Editing a minibinder against a putative pre-16S rRNA nuclease

The surface this binder covers has two neighbouring parts: a stretch of strand and loop near the target's N-terminus, and a group of helices near its C-terminus, where leucines and valines lie among charged side chains. The target is the putative pre-16S rRNA nuclease of Desulforudis audaxviator, and the binder is a helical protein of 84 residues. All structures and outcomes here come from computation, not measurement.

Target sequence: MRLMGLDIGDRRIGVALTDENGVAAYPLEVLERTSPEKDLRRITEIIDQYGVERVVAGLPKTLSGQIGPQGDKVLSFLDKLRVRSTVPVITWDERLTTAEVEKLLVSADLGRRRRRKVVDKLAATLILNSYLNSRKSGRNT

Starting binder: DELEKEFEKIFDSFKDPEEVSKFVAKIRKKDKKTFEKMRKFILEKLEKGEINEDMQIFLIISAFGDKPLEEIVKLFAKIIKNNQ

Backbone model:
């Protein structure tokens, strides 16, 4: 089962895929956002091109667990994606992944601009990897 | 040795994430000692700084993606810092 990971931001959407067996995530591309219709078209083109069977999108939440304005934008975008796509689209809580990555990169003394670049490249991939790990820990095989 | 030569051949010949992922999965199922040798080989390749960042991410996740997030990110930060 090939999965897609999405990190949906205001200016860019990070896209990651797994291999065809859903074992390991890798970064595919970062989409520069233009309009919802063009953004959705590119995502559905990738789904079709690679035979994606499930989409896992990061859902930004506050540290208290509430969905803020950014999370509302993500959910609105995903509702439109679900209309266009026959594959399941699920959300995954990204607050722990993003916040932990930022904290660890600060502790490694990476500059603010460098940290942003690293997070932009990693976010979708780590969201997808976190999802994969949660499913594996639920299995004995 | 012969195992290390096999790793060199596969990682040089397979620039496609699909081929590398299939190989890693195969080695993981085979035995723990061989998989740990592959992890060590991957770390040595990453530390040389000759691998582009997207492939670095892929290799780290392929070999270490089952580790805690903290360990994965610390490893990635170490590699990036070495390649500055």
């Amino acid at each position: 089962m090939r999965l897609m990971g999405l990190d949906i931001g205001d200016r860019r959407i990070g896209v990651a895929l797994t291999d065809e067996n859903g074992v390991a995530a890798y970064p595919l591309e970062v989409l520069e956002r233009t309009s919802p219709e063009k953004d959705l078209r590119r995502i559905t083109e990738i789904i079709d091109q690679y035979g994606v069977e499930r989409v896992v999108a990061g859902l930004p939440k506050t540290l208290s667990g509430q969905i803020g304005p950014q999370g509302d934008k993500v959910l609105s975008f995903l509702d439109k994606l679900r209309v266009r796509s026959t594959v399941p689209v699920i959300t995954w809580d990204e607050r722990l992944t993003t916040a932990e990555v930022e904290k660890l990169l600060v502790s490694a003394d990476l500059g603010r601009r460098r940290r942003r670049k690293v997070v932009d490249k990693l976010a979708a991939t780590l969201i997808l990897n976190s999802y994969l790990n949660s499913r594996k820990s639920g299995r004995n095989t | 040795d012969e195992l290390e030569k096999e790793f060199e051949k596969i990682f040089d010949s397979f620039k496609d994430p699909e081929e590398v992922s299939k190989f890693v999965a195969k080695i993981r199922k085979k035995d723990k000692k061989t998989f740990e040798k592959m992890r060590k080989f991957i770390l040595e390749k990453l530390e040389k700084g000759e691998i582009n960042e997207d492939m670095q991410i892929f290799l780290i996740i392929s070999a270490f993606g089952d580790k805690p997030l903290e360990e994965i990110v610390k490893l990635f930060a170490k590699i990036i810092k070495n390649n500055q």

Each step edits the parent, meaning the best binder so far.

Step 1. I57W+F76L ranks far worse than the starting design. In the parent, Ile57 on binder helix 4 sits among target Pro27, Lys121, Leu122 and Thr125, while Phe76 on helix 5 meets that same Leu122. The edited binder cannot be placed reliably, so its contacts are unknown. Tryptophan may be too bulky where the target's strand and helix meet, though either edit could contribute.

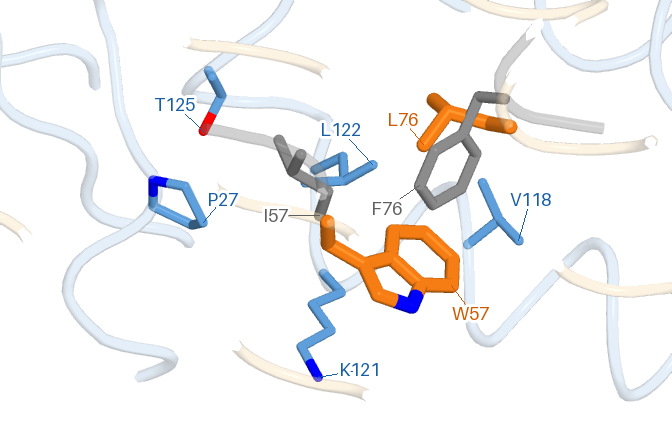
I57W+F76L near target Pro27, Lys121, Leu122 and Thr125, with old side chains in gray, new ones in orange and target residues in blue. These views use one predicted model apiece and draw its polar contacts as dashes; a bond that most other predictions lack is treated as absent in the text.

Step 2. S21V+I57F+V73Y gives a large predicted loss. The parent's Ser21, on helix 2, touches target Asp19, and its Val73, on helix 5, nestles against target Val101, Leu104 and Leu105. Aromatic rings at binder positions 57 and 73 plausibly crowd sites that held compact branched side chains, but there is no trustworthy model of the new complex to check.

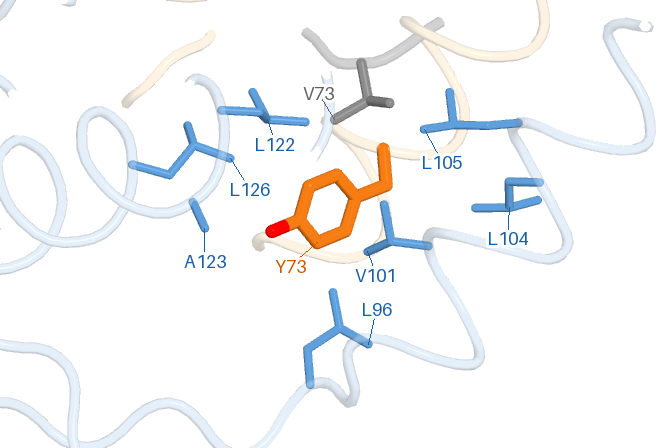
V73Y amid target Val101, Leu104, Leu105 and Leu122.

Step 3. With S21L+I57Y+F58L, the design ranks far worse. Binder Phe58 normally leans against target Tyr26, so these edits remove that aromatic pairing while adding a ring next door at 57. The binding arrangement again becomes uncertain. Replacing Ile57 is the common thread so far, though always alongside other edits.

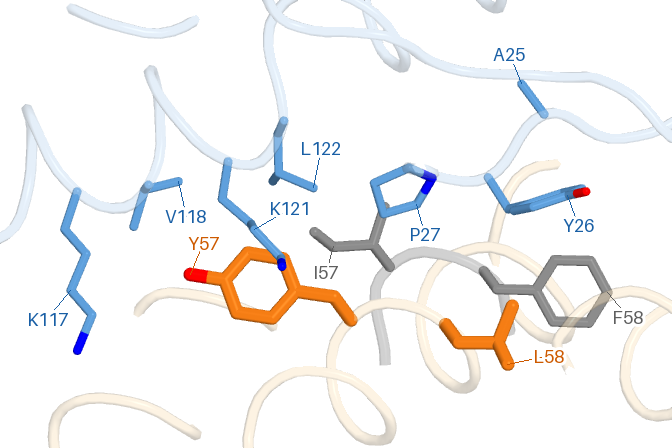
I57Y+F58L beside target Tyr26, Pro27 and Lys121.

Step 4. E53P+F76L comes out as a predicted loss. Glu53, on binder helix 4, forms salt bridges with target Arg114 and Lys121, whereas proline finds no lasting partner. Binder Leu76 still reaches target Leu122, as the phenylalanine did. The lost charge pairing is the likelier cause, and proline may also disturb the helix.

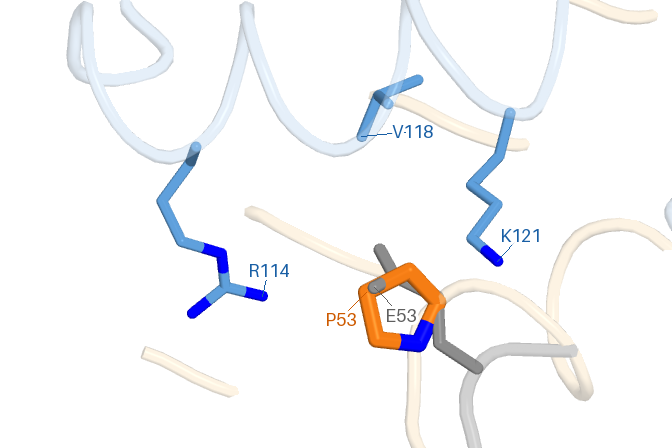
E53P with target Arg114, Val118 and Lys121.

Step 5. S21I+G65K+F76Y ranks far below the parent. Binder Ile21 extends beyond target Asp19 to Ala24 and Tyr26, and binder Tyr76 adds target Val118. In the binder's loop, Gly65 made backbone hydrogen bonds to target Asn129 and Asn133; lysine instead bonds to the backbone of target Val23, close to the like charge of Lys136. Binder Ile61 also leaves target Asn129. The added contacts may not make up for the weakened hold on the asparagines.

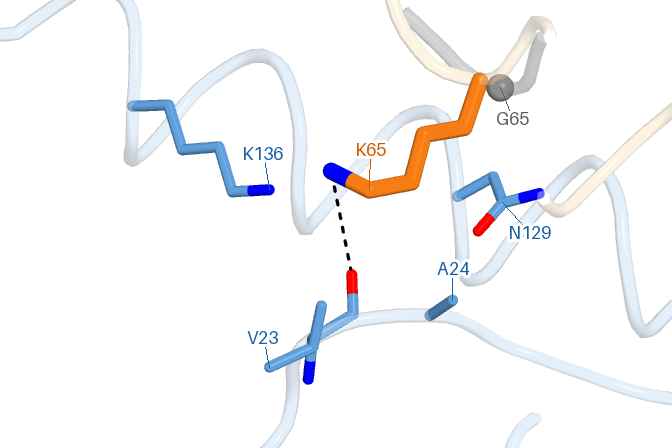
G65K near target Val23, Asn129 and Lys136.

Step 6. A large predicted loss follows I57Y+S62H. The parent's Ser62, on helix 4, only grazes target Ala24, while its Ile57 is well surrounded. As with every aromatic tried at 57, no dependable complex emerges, which suggests that the space between target Pro27 and Leu122 cannot take a ring.

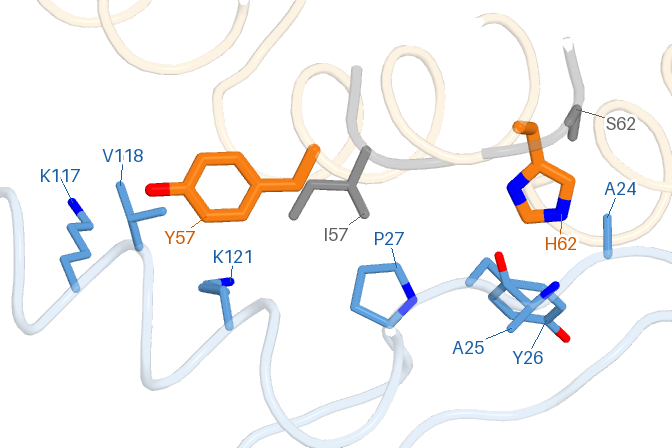
I57Y+S62H alongside target Ala24, Tyr26, Pro27 and Lys121.

Step 7. G65K+L69E ranks better and becomes the parent. Binder Lys65 hydrogen-bonds to the backbone of target Val23 while keeping its own backbone bond to target Asn133. On helix 5, Leu69 lay against target Thr97, Glu100 and Leu126, and glutamate retains only Leu126. Binder Ile61 now reaches that leucine too, and binder Val73 gains target Leu122. The helices may be seating more snugly, but the credit belongs to the pair.

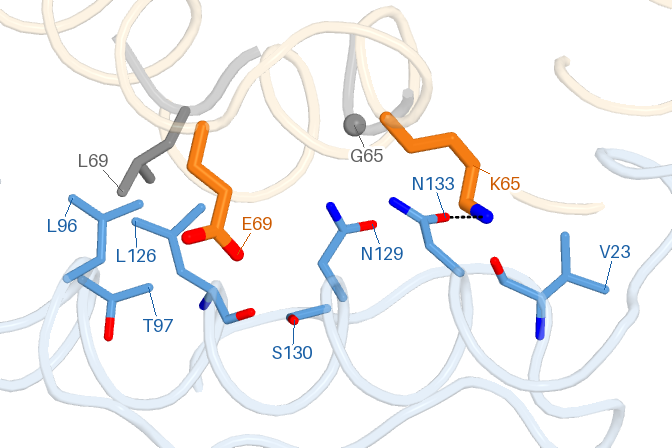
G65K+L69E with target Val23, Leu126, Asn129 and Asn133.

Step 8. I10A+P17K leaves the ranking about level, and the parent stays. Position 10, on binder helix 1, has no stable target contact with either side chain. On helix 2, Lys17 rests against target Tyr26 as proline did, so its aliphatic stem may be an adequate substitute.

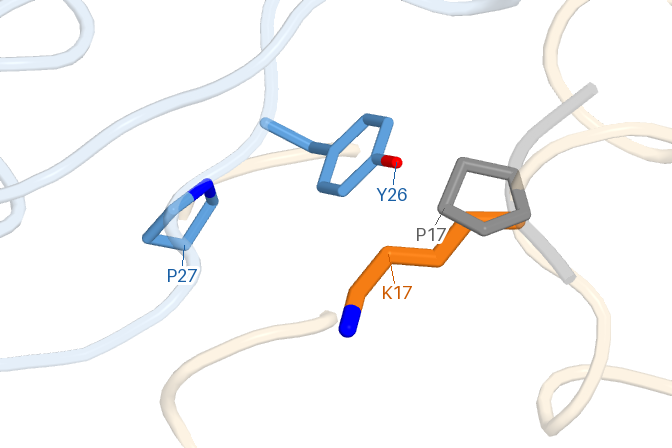
P17K next to target Tyr26 and Pro27.

Step 9. For D54E+F76W, the prediction is a large loss. Glu54, on binder helix 4, preserves the aspartate's salt bridge to target Lys121. Binder Phe76 touches target Val118 in this parent, and tryptophan spreads further onto Leu105, Leu110 and Leu122. Meanwhile binder Ile57 loses target Thr125, and binder Lys81 loses target Ala108. The larger ring may make its contacts by displacing its neighbours.

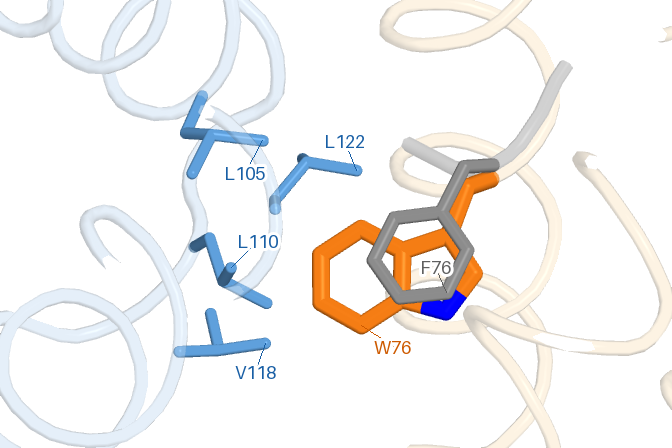
F76W among target Leu105, Leu110, Val118 and Leu122.

Step 10. D16T+P17K+K37S ranks far worse. Binder positions 16, in a loop, and 37, on helix 3, have no persistent target partner before or after, and Lys17 keeps the contact with target Tyr26. The contacts do not explain this result.

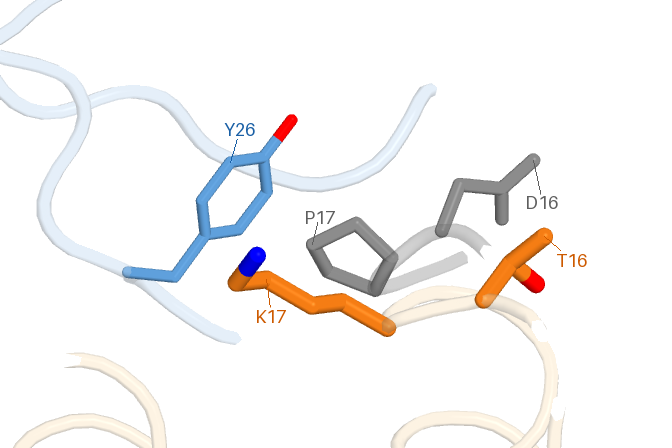
D16T+P17K with target Tyr26.

Step 11. D54F+E70W+I80D brings a large predicted loss. Binder Phe54 lies against target Pro27 and Leu28 but cannot form the salt bridge to Lys121. On helix 5, Trp70 simply keeps the glutamate's contact with target Leu104, and Asp80 trades hydrophobic contact with target Leu110 for a salt bridge to Arg114. That new charge pair seems a poor return for what is given up.

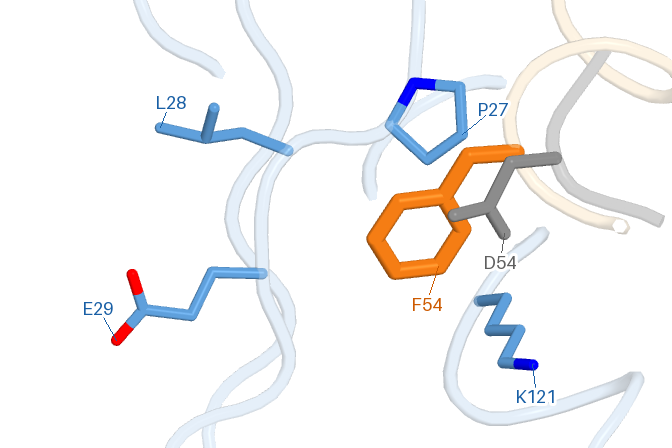
D54F beside target Pro27, Leu28 and Lys121.

Step 12. S62L+K74W makes no real difference to the ranking and is not kept. Binder Leu62 brushes target Ala24 as lightly as serine did. On helix 5, Trp74 drops the lysine's contact with target Leu104, while binder Ile72 picks up target Leu126. Both edited positions look peripheral, although opposing effects could be cancelling.

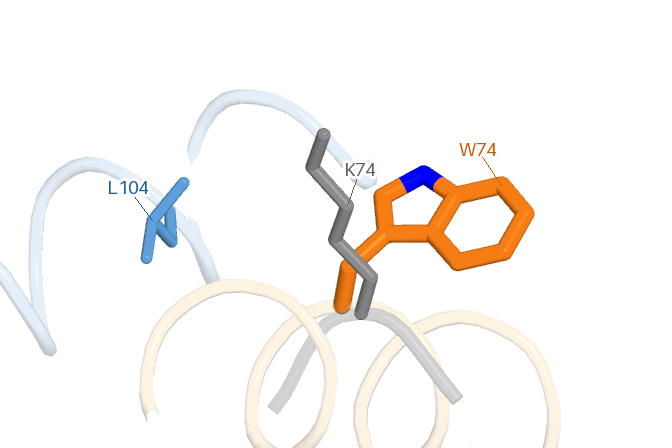
K74W near target Leu104.

Step 13. D1S+I61V+I80L yields a predicted gain, and all three edits carry forward. Val61, on binder helix 4, holds the isoleucine's contacts with target Thr125, Leu126 and Asn129 using a smaller side chain. Binder Leu80 keeps target Leu110 and adds Ala108, while residue 1 stays out of contact. Binder Ser21 also gains a hydrogen bond to target Asp19. Less bulk at 61 and different branching at 80 may improve the fit, but neither is tested alone.

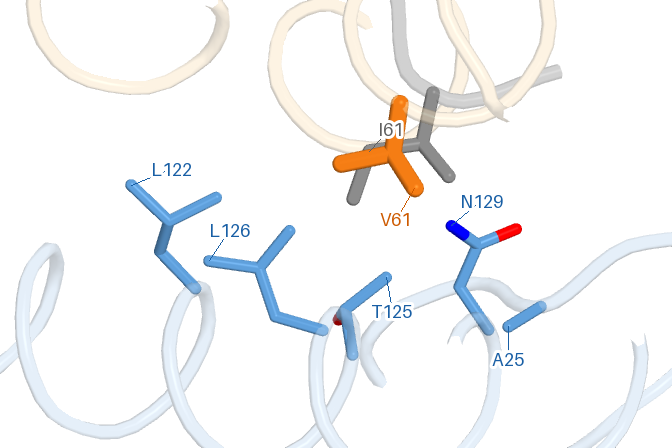
I61V against target Thr125, Leu126 and Asn129.

Step 14. E18R+D66I+E70D ranks far worse than the new parent. Glu18, on binder helix 2, forms a salt bridge with target Arg2 and a hydrogen bond to the backbone of target Glu20. Binder Asp66 has no regular partner, and Glu70 touches target Leu104. The variant has no reliable placement, but setting one arginine opposite another is a reasonable suspect.

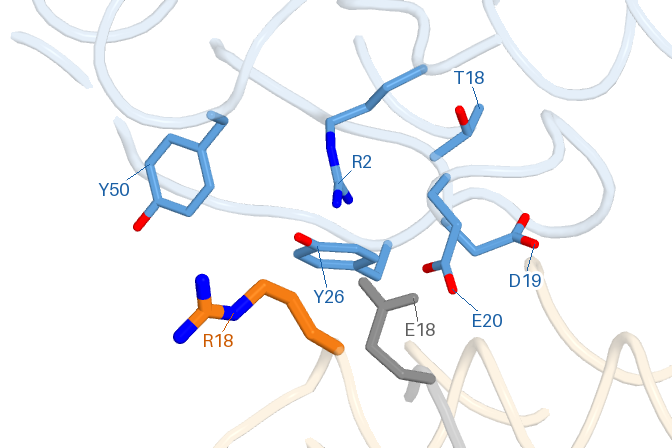
E18R with target Arg2, Asp19 and Glu20.

Step 15. The result of V73L+A77V is a predicted loss. On binder helix 5, Leu73 gains target Val101 but lets go of Leu105, and Val77 adds target Leu104 to the alanine's contact with Leu105. Binder Glu69 and Lys74 lose target Leu96 and Leu104, respectively. Enlarging side chains one turn apart may nudge the helix out of position.

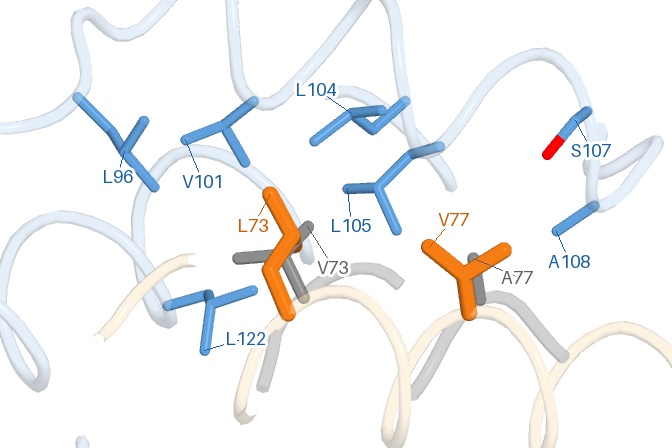
V73L+A77V facing target Val101, Leu104, Leu105 and Leu122.

Step 16. D54V+K74F ranks worse. Binder Val54 still touches target Pro27 and Lys121, but its salt bridge is gone, as is the one between binder Glu53 and target Arg114. Binder Phe74 keeps target Leu104 and adds Ala108, which apparently does not compensate for the missing charge pairs.

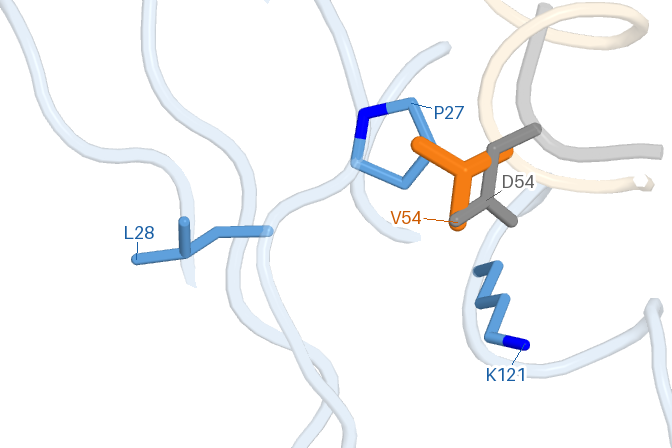
D54V near target Pro27, Leu28 and Lys121.

Step 17. D54N+K65G+E69L produces a large predicted loss. Binder Asn54 offers target Lys121 a neutral hydrogen bond in place of a salt bridge. The other edits undo step 7: Gly65 keeps the backbone bonds to target Asn129 and Asn133 but cannot reach Val23, and Leu69 keeps target Leu126 but loses Arg95 and Leu96. Any of these losses could matter.

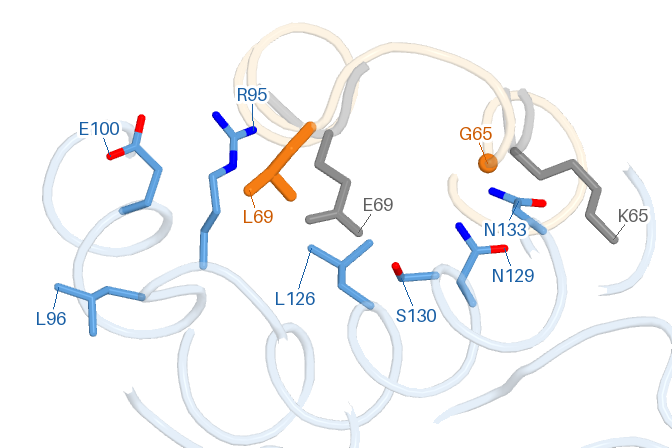
K65G+E69L with target Arg95, Leu96, Leu126, Asn129 and Asn133.

Step 18. With S1D+E69L+L80I, all returns to starting residues, the design ranks far worse. Binder Leu69 loses target Arg95, Ile80 shifts from target Ala108 and Leu110 to Arg114 and Val118, and residue 1 remains uninvolved. Both steps that restore Leu69 fare badly, hinting that glutamate suits the surroundings of the positive Arg95, although no salt bridge is modelled there.

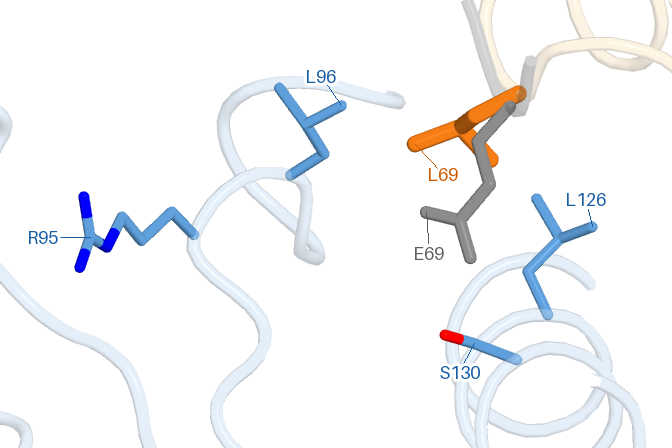
E69L beside target Arg95, Leu96 and Leu126.

Step 19. S21I+E53P registers a predicted loss. Binder Ile21 reaches target Val23 and Ala24 but lacks the hydroxyl to hydrogen-bond with Asp19. Binder Pro53 gives up the salt bridge to target Arg114 and only skims Val118. As in step 4, losing that acid is a plausible cause, here alongside the lost hydrogen bond.

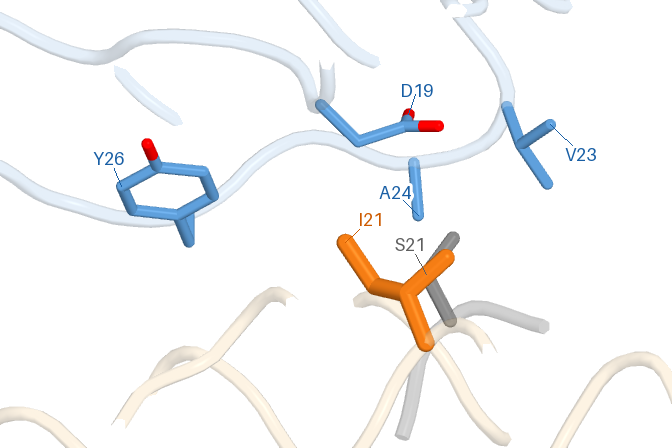
S21I among target Asp19, Val23, Ala24 and Tyr26.

The best design overall is the one from step 13, carrying D1S+I61V+G65K+L69E+I80L. It ranks far better than the start, and its interface is predicted with confidence.

Final binder: SELEKEFEKIFDSFKDPEEVSKFVAKIRKKDKKTFEKMRKFILEKLEKGEINEDMQIFLIVSAFKDKPEEEIVKLFAKILKNNQ

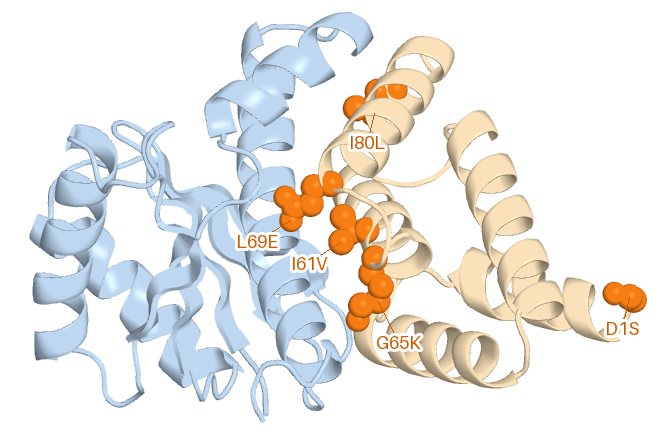
The whole final complex, with the target in pale blue, the binder in pale orange and side chains that differ from the start as orange spheres.

For this target, the predictions favor a centre of modest aliphatic side chains: binder Ile57 between target Pro27, Leu122 and Thr125, Val61 beside it, and Val73, Ala77 and Leu80 along the target patch from Leu104 to Leu110. Binder Pro17 and Phe58 cover target Tyr26.

Around that centre they favor matched polar groups. Binder Glu18, Glu53 and Asp54 pair with target Arg2, Arg114 and Lys121, respectively. Binder Ser21 hydrogen-bonds to target Asp19, and binder Lys65 and Glu69, favored together, reach target Val23 and Arg95.

The things to avoid appear to be aromatics at binder position 57, extra bulk at 73, 76 and 77, and removing or reversing the paired acids. These are inferences from combined edits, but several steps agree that a bigger side chain can touch more of the target while the design's predicted binding gets worse.